# Substitutions in a nanobody against a lipopolysaccharide biosynthesis glycosyltransferase

The target, a lipopolysaccharide biosynthesis glycosyltransferase from Bacilli: MNADIAGLYQTELGNNLVAACHDQSVHYIEPLQTYIRDCLGIDPDKYVNSGVLVMNCLAMRDEGFVDKFLQLLSTYQFNSIAPDQDYLNEICSGRIKLLDPRWDAMPNDFDPEMTGPYLIHYNLSYKPWHFEEVKYGSYFWQVAKETPFYKDLQKQLAAFSDQDRKEELAKMQSMVDMVCKNLHDPQNWFHVKREIKVTL

The starting nanobody: EVQLVESGGGLVQAGGSLGLSCSASGLEVRLANHGWYRQAPGKQREFVARISMFGSTEYADTVKGRFTISRDNAKNTVYLQMNSLKPEDTAVYYCSSKIPGEKDYWGQGTLVTVSS

Structure prediction before any mutation:
Amino acid sequence: MNADIAGLYQTELGNNLVAACHDQSVHYIEPLQTYIRDCLGIDPDKYVNSGVLVMNCLAMRDEGFVDKFLQLLSTYQFNSIAPDQDYLNEICSGRIKLLDPRWDAMPNDFDPEMTGPYLIHYNLSYKPWHFEEVKYGSYFWQVAKETPFYKDLQKQLAAFSDQDRKEELAKMQSMVDMVCKNLHDPQNWFHVKREIKVTL
Amino acid sequence: EVQLVESGGGLVQAGGSLGLSCSASGLEVRLANHGWYRQAPGKQREFVARISMFGSTEYADTVKGRFTISRDNAKNTVYLQMNSLKPEDTAVYYCSSKIPGEKDYWGQGTLVTVSS
């Protein structure tokens, strides 16, 4: 299915700084919900994925987005699981327009495939060239077989062993450990924000 | 050769409790998503509870607050603790495991009968 990206570029932002889709992995990875709520102090239901962004560059420049980003990165340096995405969600809090989720369809093992996705974002370990039964995988292979990369992608899938898949899944498990460490950190961003008057 | 073996089913009085176990071999419980489903005679199989490889849990509305899914990664086992049992909980209970990006695996089921 092909979607005209002109419609995305014409998104009306109003007073918002960015438009993005809700990060769907947050819904099925409960440790990430805990992290966002209790370590960042952000509503998980409003937390967006930074893979597809419509940006009001003028407003972001006028309101010092880059300076705020550098302040988080250099001055506060809070323990962040997804630094760029966490910083975006923090800086733009209350100024994010939610897009139709079809603009950032993300595979997972719980939610059914949505009908008519505009853009599929194979994030984390859910790559069609690593796993045979990734959701939205048919969309990838339909396009891939019309490209000069098709045979190389098929070779990657065939060469990805059961041990390689276990290692990818174990990497995803490490997020749980990172959340637990951050949750027990008295200097996590949620605690820092409550204890000092942060001006961004 | 993935194999899931349920145990702990049986007859229990209404208001009672029962713990089910699902022992896995051929897969690592910590690297898969797991669920419990049930099927009463003449009815479709229905979702009961699930636990993700990350520890997230979800329950059917009909069992929330009464049932608890858990896992022991060291014993490679998934559990369903069923409390405050009702006659309508009578069913064959199935354990299911899914390795992300791969196919589902199912156990043979264990019968739970709740008498009044």
């Amino acid at each position: 299915m092909n979607a005209d990206i002109a419609g995305l570029y014409q998104t009306e932002l109003g007073n918002n700084l960015v438009a993005a889709c809700h990060d769907q992995s947050v819904h099925y990875i409960e440790p990430l919900q805990t992290y966002i709520r209790d370590c960042l102090g952000i509503d998980p239901d409003k937390y967006v994925n930074s893979g597809v962004l419509v940006m009001n560059c003028l407003a972001m420049r006028d309101e010092g987005f880059v300076d705020k980003f550098l302040q988080l990165l250099s001055t506060y340096q809070f323990n962040s699981i997804a630094p760029d995405q966490d910083y975006l969600n923090e800086i733009c809090s209350g100024r994010i327009k939610l897009l139709d989720p079809r603009w950032d369809a993300m595979p997972n093992d719980f939610d059914p495939e949505m009908t008519g996705p505009y853009l599929i974002h194979y994030n984390l370990s859910y790559k069609p060239w690593h796993f045979e039964e990734v959701k939205y995988g048919s969309y990838f292979w339909q396009v891939a077989k019309e490209t000069p990369f098709y045979k190389d992608l098929q070779k990657q899938l065939a060469a990805f062993s059961d041990q390689d898949r276990k290692e990818e899944l174990a990497k995803m498990q490490s997020m749980v450990d990172m959340v637990c460490k951050n949750l027990h950190d008295p200097q996590n961003w949620f605690h820092v924000k409550r204890e000092i008057k942060v001006t961004l | 050769e993935v194999q899931l073996v349920e145990s702990g089913g049986g007859l229990v009085q209404a208001g009672g409790s029962l713990g089910l176990s699902c022992s896995a071999s051929g897969l690592e419980v910590r690297l898969a998503n797991h669920g419990w489903y049930r099927q009463a005679p003449g009815k479709q199989r229905e979702f009961v509870a699930r636990i993700s490889m990350f520890g997230s849990t979800e329950y059917a509305d009909t069992v929330k607050g009464r049932f608890t899914i858990s896992r022991d990664n060291a014993k490679n086992t998934v559990y369903l603790q069923m409390n405050s049992l009702k006659p309508e909980d009578t069913a064959v209970y199935y354990c299911s495991s899914k390795i992300p990006g791969e196919k589902d695996y199912w156990g043979q089921g264990t019968l739970v009968t709740v008498s009044s």

The site on the target combined helices and loops. One helical stretch ran from His27 to Pro31. Another carried the charged Asp162, Arg165 and Lys166, followed by Leu169, Met172, Gln173 and Val176. The loops mixed aromatic and acidic side chains, with Phe110 between Asp109 and Asp111, and Phe131 preceding Glu132 and Glu133.

Numbering is sequential along each chain, without an antibody scheme. Every structure and outcome here came from a computer prediction of the interface, and none was measured at the bench. Each mutant was made from, and compared with, the best design so far, called the incumbent.

## S52I

The substitution S52I, in CDR2, was predicted to bind worse than the starting design and was dropped. The binder's Ser52 had rested against the ring of target Phe110. Isoleucine would ordinarily suit an aromatic neighbour, but this mutant could not be placed reliably on the target. Its branched side chain may have been hard to accommodate in the starting interface.

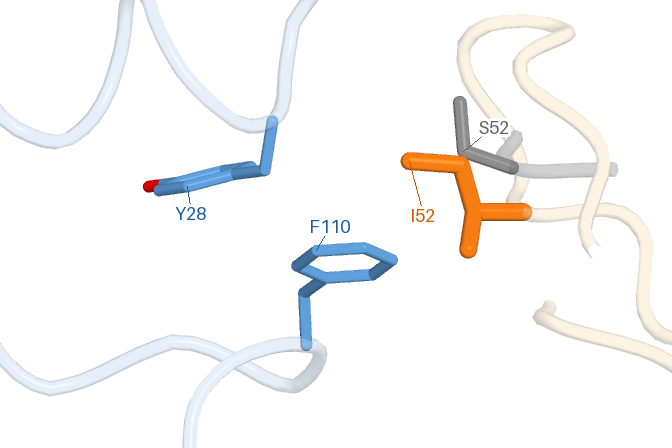
S52I is shown with the old side chain in gray, the new one in orange, and target Tyr28 and Phe110 in blue. These views use one predicted model apiece and draw its polar contacts as dashes; the text follows the consensus of the predictions, so the two can differ.

## I99K

With I99K in CDR3, the nanobody was predicted to bind far worse, so the starting design remained the incumbent. Binder Ile99 had only grazed target Leu169, and the mutant yielded no trustworthy complex. So faint a contact hardly explained the loss. The isoleucine may have supported the shape of CDR3 in a way that a flexible, charged lysine could not.

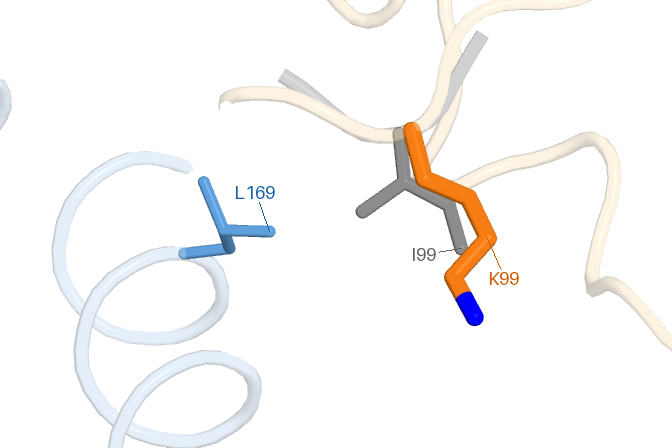
I99K is shown with target Leu169.

## F54V

The CDR2 mutant F54V was predicted to bind far worse and was discarded. The ring of binder Phe54 had lain against target Ile29, Pro31 and Met172, bridging nonpolar side chains from both helical stretches. With valine, the nanobody's position became uncertain. Valine is also hydrophobic, but it was probably too short to span this patch.

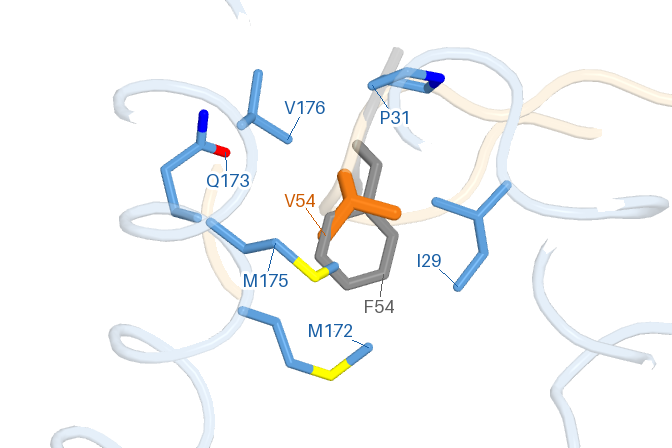
F54V is shown among target Ile29, Pro31, Met172, Gln173, Met175 and Val176.

## E58Q and E102L

Together, E58Q in CDR2 and E102L in CDR3 gave a mutant predicted to bind better, which became the incumbent. Binder Glu58 had made no consistent contact, whereas Gln58 lay against target Phe110. Binder Glu102 had sat near the similarly negative target Asp162, and Leu102 touched that residue without bringing a charge.

Elsewhere, binder Asn33 gained a hydrogen bond to target Asp109, and binder Ser56 gained one to the backbone of target His27. The salt bridge from binder Glu28 to target Lys166 was lost, as was the contact of binder Lys98 with target Asp109. Removing negative charge near acidic target residues plausibly helped, but neither substitution could be credited separately.

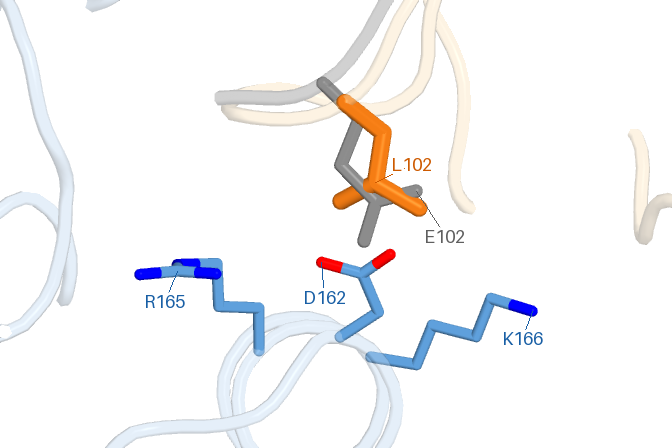
E102L is shown with target Asp162, Arg165 and Lys166, the old binder laid onto the new pose.

## N33D and F54W

Combining N33D in CDR1 with F54W in CDR2 made predicted binding far worse, and neither was kept. In the incumbent, binder Asn33 hydrogen-bonded to target Asp109, while binder Phe54 now nestled among target Tyr28, Ile29, Met172, Gln173 and Val176. No dependable arrangement emerged for the mutant. The new aspartate may have repelled target Asp109, or tryptophan may have overfilled the hydrophobic patch, and the pairing left both possibilities open.

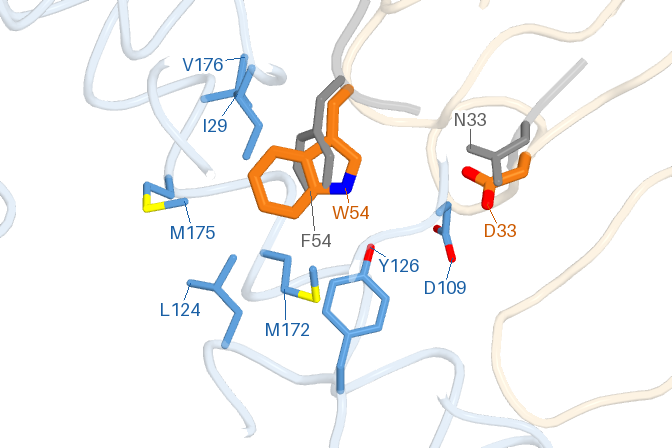
F54W and N33D are shown with target Ile29, Asp109, Leu124, Tyr126, Met172, Met175 and Val176.

## L102Y

L102Y, in CDR3, was predicted to bind far worse, so the leucine stayed. Binder Leu102 had leaned on target Asp162, but the tyrosine mutant was too uncertainly placed for its contacts to be read. A long, rigid aromatic side chain may not have fitted beside the target helix where the smaller leucine did.

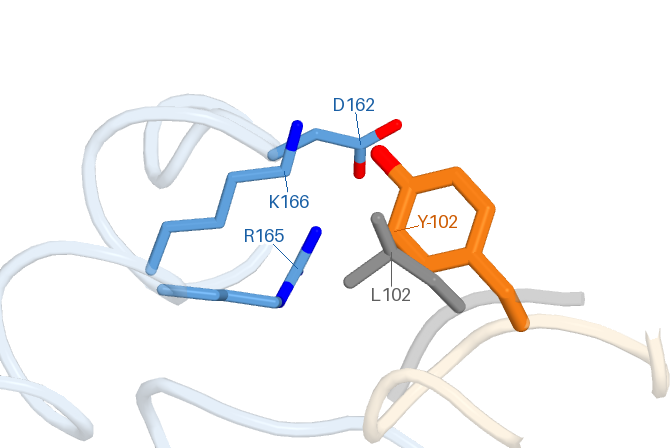
L102Y is laid onto the earlier design's pose, with target Asp162, Arg165 and Lys166.

## G101D

The mutant carrying G101D in CDR3 was predicted to bind better and took over as incumbent. Binder Gly101 had merely brushed target Phe131. Asp101 fitted against target Phe131, Glu132, Glu133 and Arg165, forming a salt bridge with the arginine. Its side chain hydrogen-bonded to the backbone of target Glu132 and Glu133, and its own backbone bonded to Glu133 as well. Binder Lys98 also gained a salt bridge with target Glu133, although binder Pro100 lost its packing against target Leu169.

The new carboxylate lay close to the negative charges of target Glu132 and Glu133. The arginine and the backbone hydrogen bonds apparently outweighed that repulsion, suggesting that an acidic loop can accept an acidic residue when suitable partners are within reach.

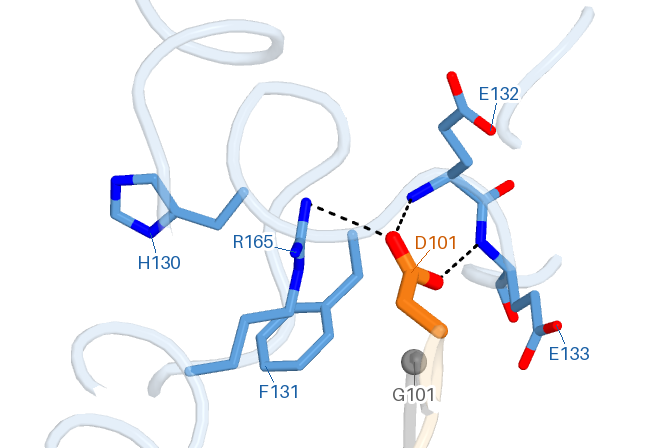
G101D is shown with target His130, Phe131, Glu132, Glu133 and Arg165.

## M53F and S56G

Predicted binding was far worse with the CDR2 pair M53F and S56G, and the incumbent stood. Binder Met53 had touched target Leu169 and Gln173, with a hydrogen bond from its backbone to the latter. Phe53 preserved these contacts and also reached target Met172. Binder Ser56 had bonded to the backbone of target Tyr28 and rested on Phe110, whereas Gly56 only skimmed target Tyr28, Glu30 and Phe110.

Losing the serine hydroxyl and loosening the loop offered a plausible explanation, although strain from the new ring could not be excluded.

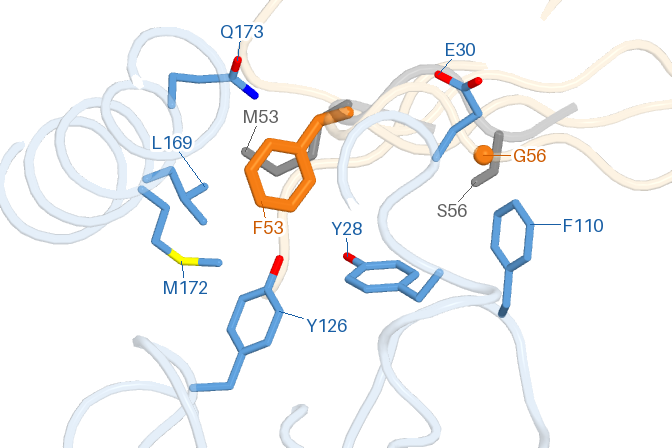
M53F and S56G are shown with target Tyr28, Glu30, Phe110, Tyr126, Leu169, Met172 and Gln173.

## S52K

S52K, in CDR2, was predicted to bind far worse and was set aside. Binder Ser52 had still adjoined target Phe110, and with lysine there was no convincing placement of the nanobody. The nearby target Asp109 and Asp111 might have seemed inviting partners, but a long, charged side chain was probably difficult to house against the phenylalanine ring.

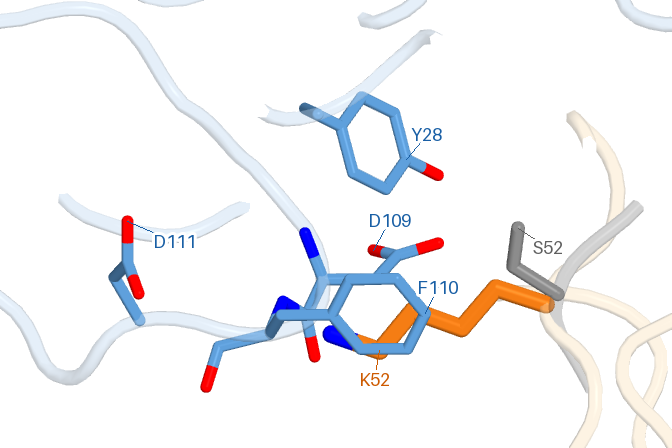
S52K is laid onto the earlier design's pose, with target Tyr28, Asp109, Phe110 and Asp111.

## S52I and F54L

A mutant with both S52I and F54L in CDR2 was predicted to bind far worse, leaving the incumbent unchanged. Binder Ser52 had met target Phe110, and binder Phe54 had covered target Tyr28, Ile29, Met172, Gln173 and Val176. The mutant's contacts could not be established. Leucine lacks the reach and flat face of phenylalanine, which might account for the loss, but the isoleucine could also have contributed.

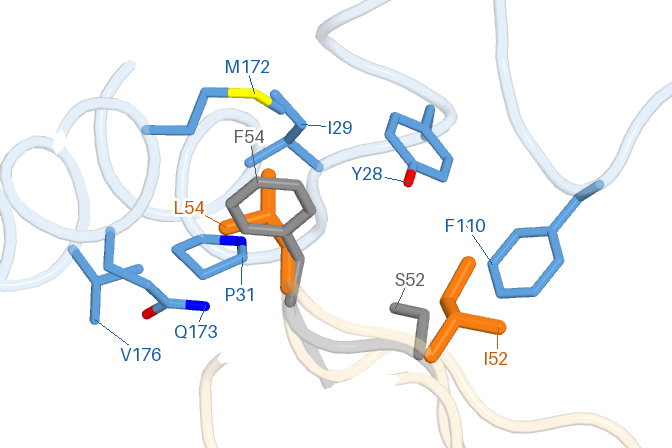
F54L and S52I are laid onto the earlier design's pose, with target Tyr28, Ile29, Pro31, Phe110, Met172, Gln173 and Val176.

## V29F

With V29F in CDR1, the nanobody was predicted to bind better, and the substitution was carried forward. Neither valine nor phenylalanine at this position made lasting contact with the target. However, binder Glu28 and Leu102 both came to rest against target Lys166, and binder Asp101 was no longer close to the charge of target Glu132. The benefit was presumably indirect, perhaps arising as the larger side chain adjusted how CDR1 sat on the nanobody.

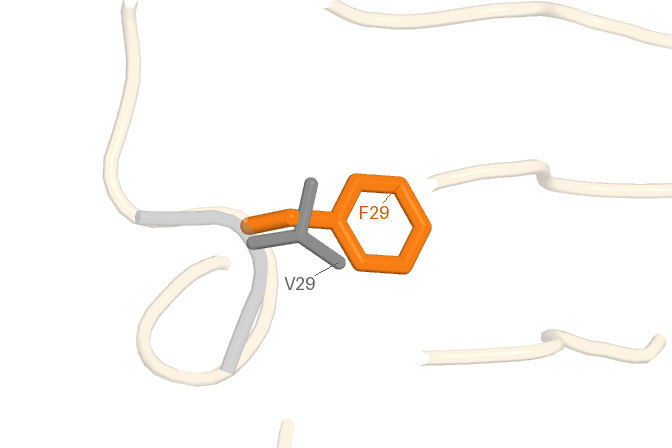
V29F is shown with no target residue close enough to be drawn.

## F54D

The CDR2 substitution F54D made predicted binding far worse and was rejected. Binder Phe54 had remained in the largely nonpolar patch around target Ile29, Met172 and Val176, and the aspartate mutant found no reliable position. A short carboxylate would give up the ring's packing and be costly to remove from water, a likely double penalty.

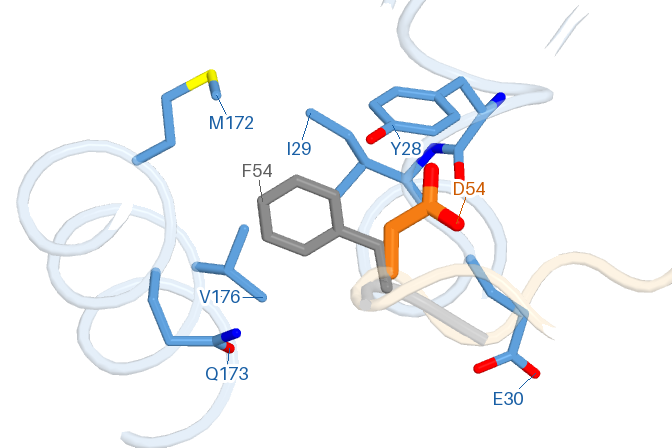
F54D is laid onto the earlier design's pose, with target Tyr28, Ile29, Glu30, Met172, Gln173 and Val176.

## S52I, revisited

On the current incumbent, S52I was predicted to bind about as well as serine, and it was not adopted. Binder Ile52 kept the contact with target Phe110 and added target Tyr28. Binder Arg50 and Gln58 gained hydrogen bonds to the backbone of target Asp109 and Phe110, respectively. In exchange, binder Asn33 lost its bond to the backbone of target Asp109, and both Asn33 and Arg50 lost their packing against target Phe110.

These gains and losses seemingly cancelled. The same substitution had been unfavorable in the starting design, so its effect depended on the surrounding sequence.

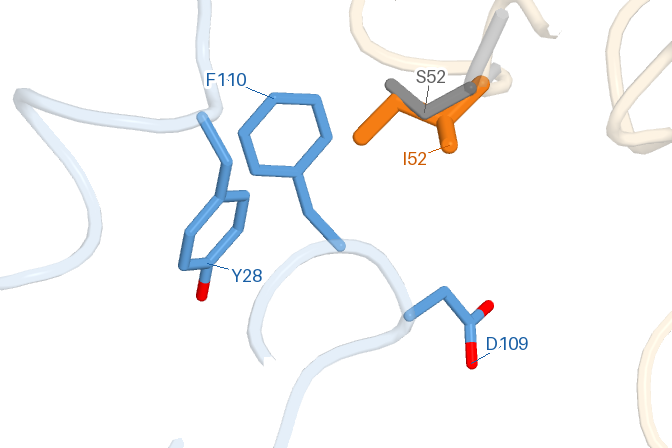
S52I is shown with target Tyr28, Asp109 and Phe110.

## Q58R

Q58R, in CDR2, left predicted binding essentially unchanged, and the incumbent kept its glutamine. Binder Gln58 had touched target Phe110 and hydrogen-bonded to target Asp111. Arg58 retained the ring contact and made a salt bridge with that aspartate. Binder Ser56 gained a bond to the backbone of target Glu30 but lost its packing against Phe110, while binder Leu102 lost its packing against target Lys166. Those losses may have offset any benefit from the salt bridge.

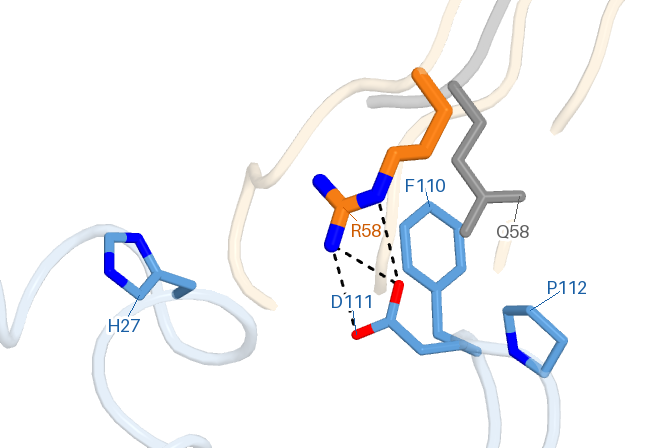
Q58R is shown with target His27, Phe110, Asp111 and Pro112.

## G55R

The CDR2 mutant G55R was predicted to bind about the same and did not replace the incumbent. Like the glycine before it, binder Arg55 made only glancing contact with target Glu30, forming no salt bridge. Hydrogen bonds were lost from binder Ser56 to the backbone of target His27 and Tyr28, and from binder Gln58 to target Asp111. The contacts did not explain why these losses cost so little.

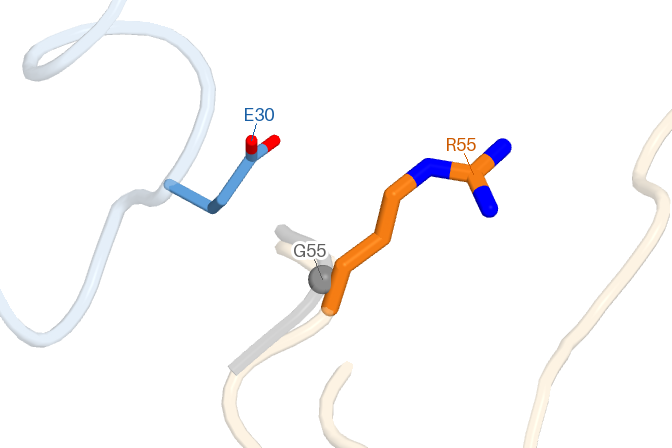
G55R is shown with target Glu30.

## The final design: V29F, E58Q, G101D and E102L

The best design overall: EVQLVESGGGLVQAGGSLGLSCSASGLEFRLANHGWYRQAPGKQREFVARISMFGSTQYADTVKGRFTISRDNAKNTVYLQMNSLKPEDTAVYYCSSKIPDLKDYWGQGTLVTVSS

Carrying V29F, E58Q, G101D and E102L, it was predicted to bind far better than the starting nanobody, and its interface was modelled with confidence.

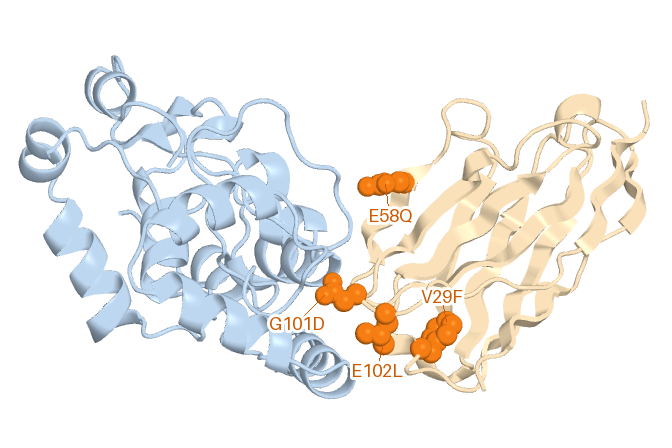
The whole final complex is shown with the target in pale blue, the binder in pale orange, and side chains that differ from the start as orange spheres.

## What this target wanted from a binder

In CDR2, the predictions favored phenylalanine at binder position 54, filling the patch around target Ile29, Met172 and Val176. Nonpolar Leu31 and Met53 on the binder covered target Leu169, while binder Asn33, Arg50, Ser52, Ser56 and Gln58 surrounded target Phe110. Serine sufficed at binder position 52, with isoleucine tolerated only in a later background, and position 58 accepted glutamine or arginine as a partner for target Asp111.

In CDR3, they favored aspartate at binder position 101, engaging target Arg165 and the backbone of Glu132 and Glu133, with binder Lys98 pairing with target Glu133. Leucine at binder position 102, introduced together with Gln58, was preferred beside target Asp162. In CDR1, binder Phe29 helped without steady contact of its own.

The predictions argued against valine or aspartate at binder position 54, lysine at 52 or 99, and tyrosine at 102. They also disfavored N33D with F54W, M53F with S56G, and S52I with F54L, although only as pairs. Despite the site's many acidic residues, introducing lysine or arginine never improved predicted binding.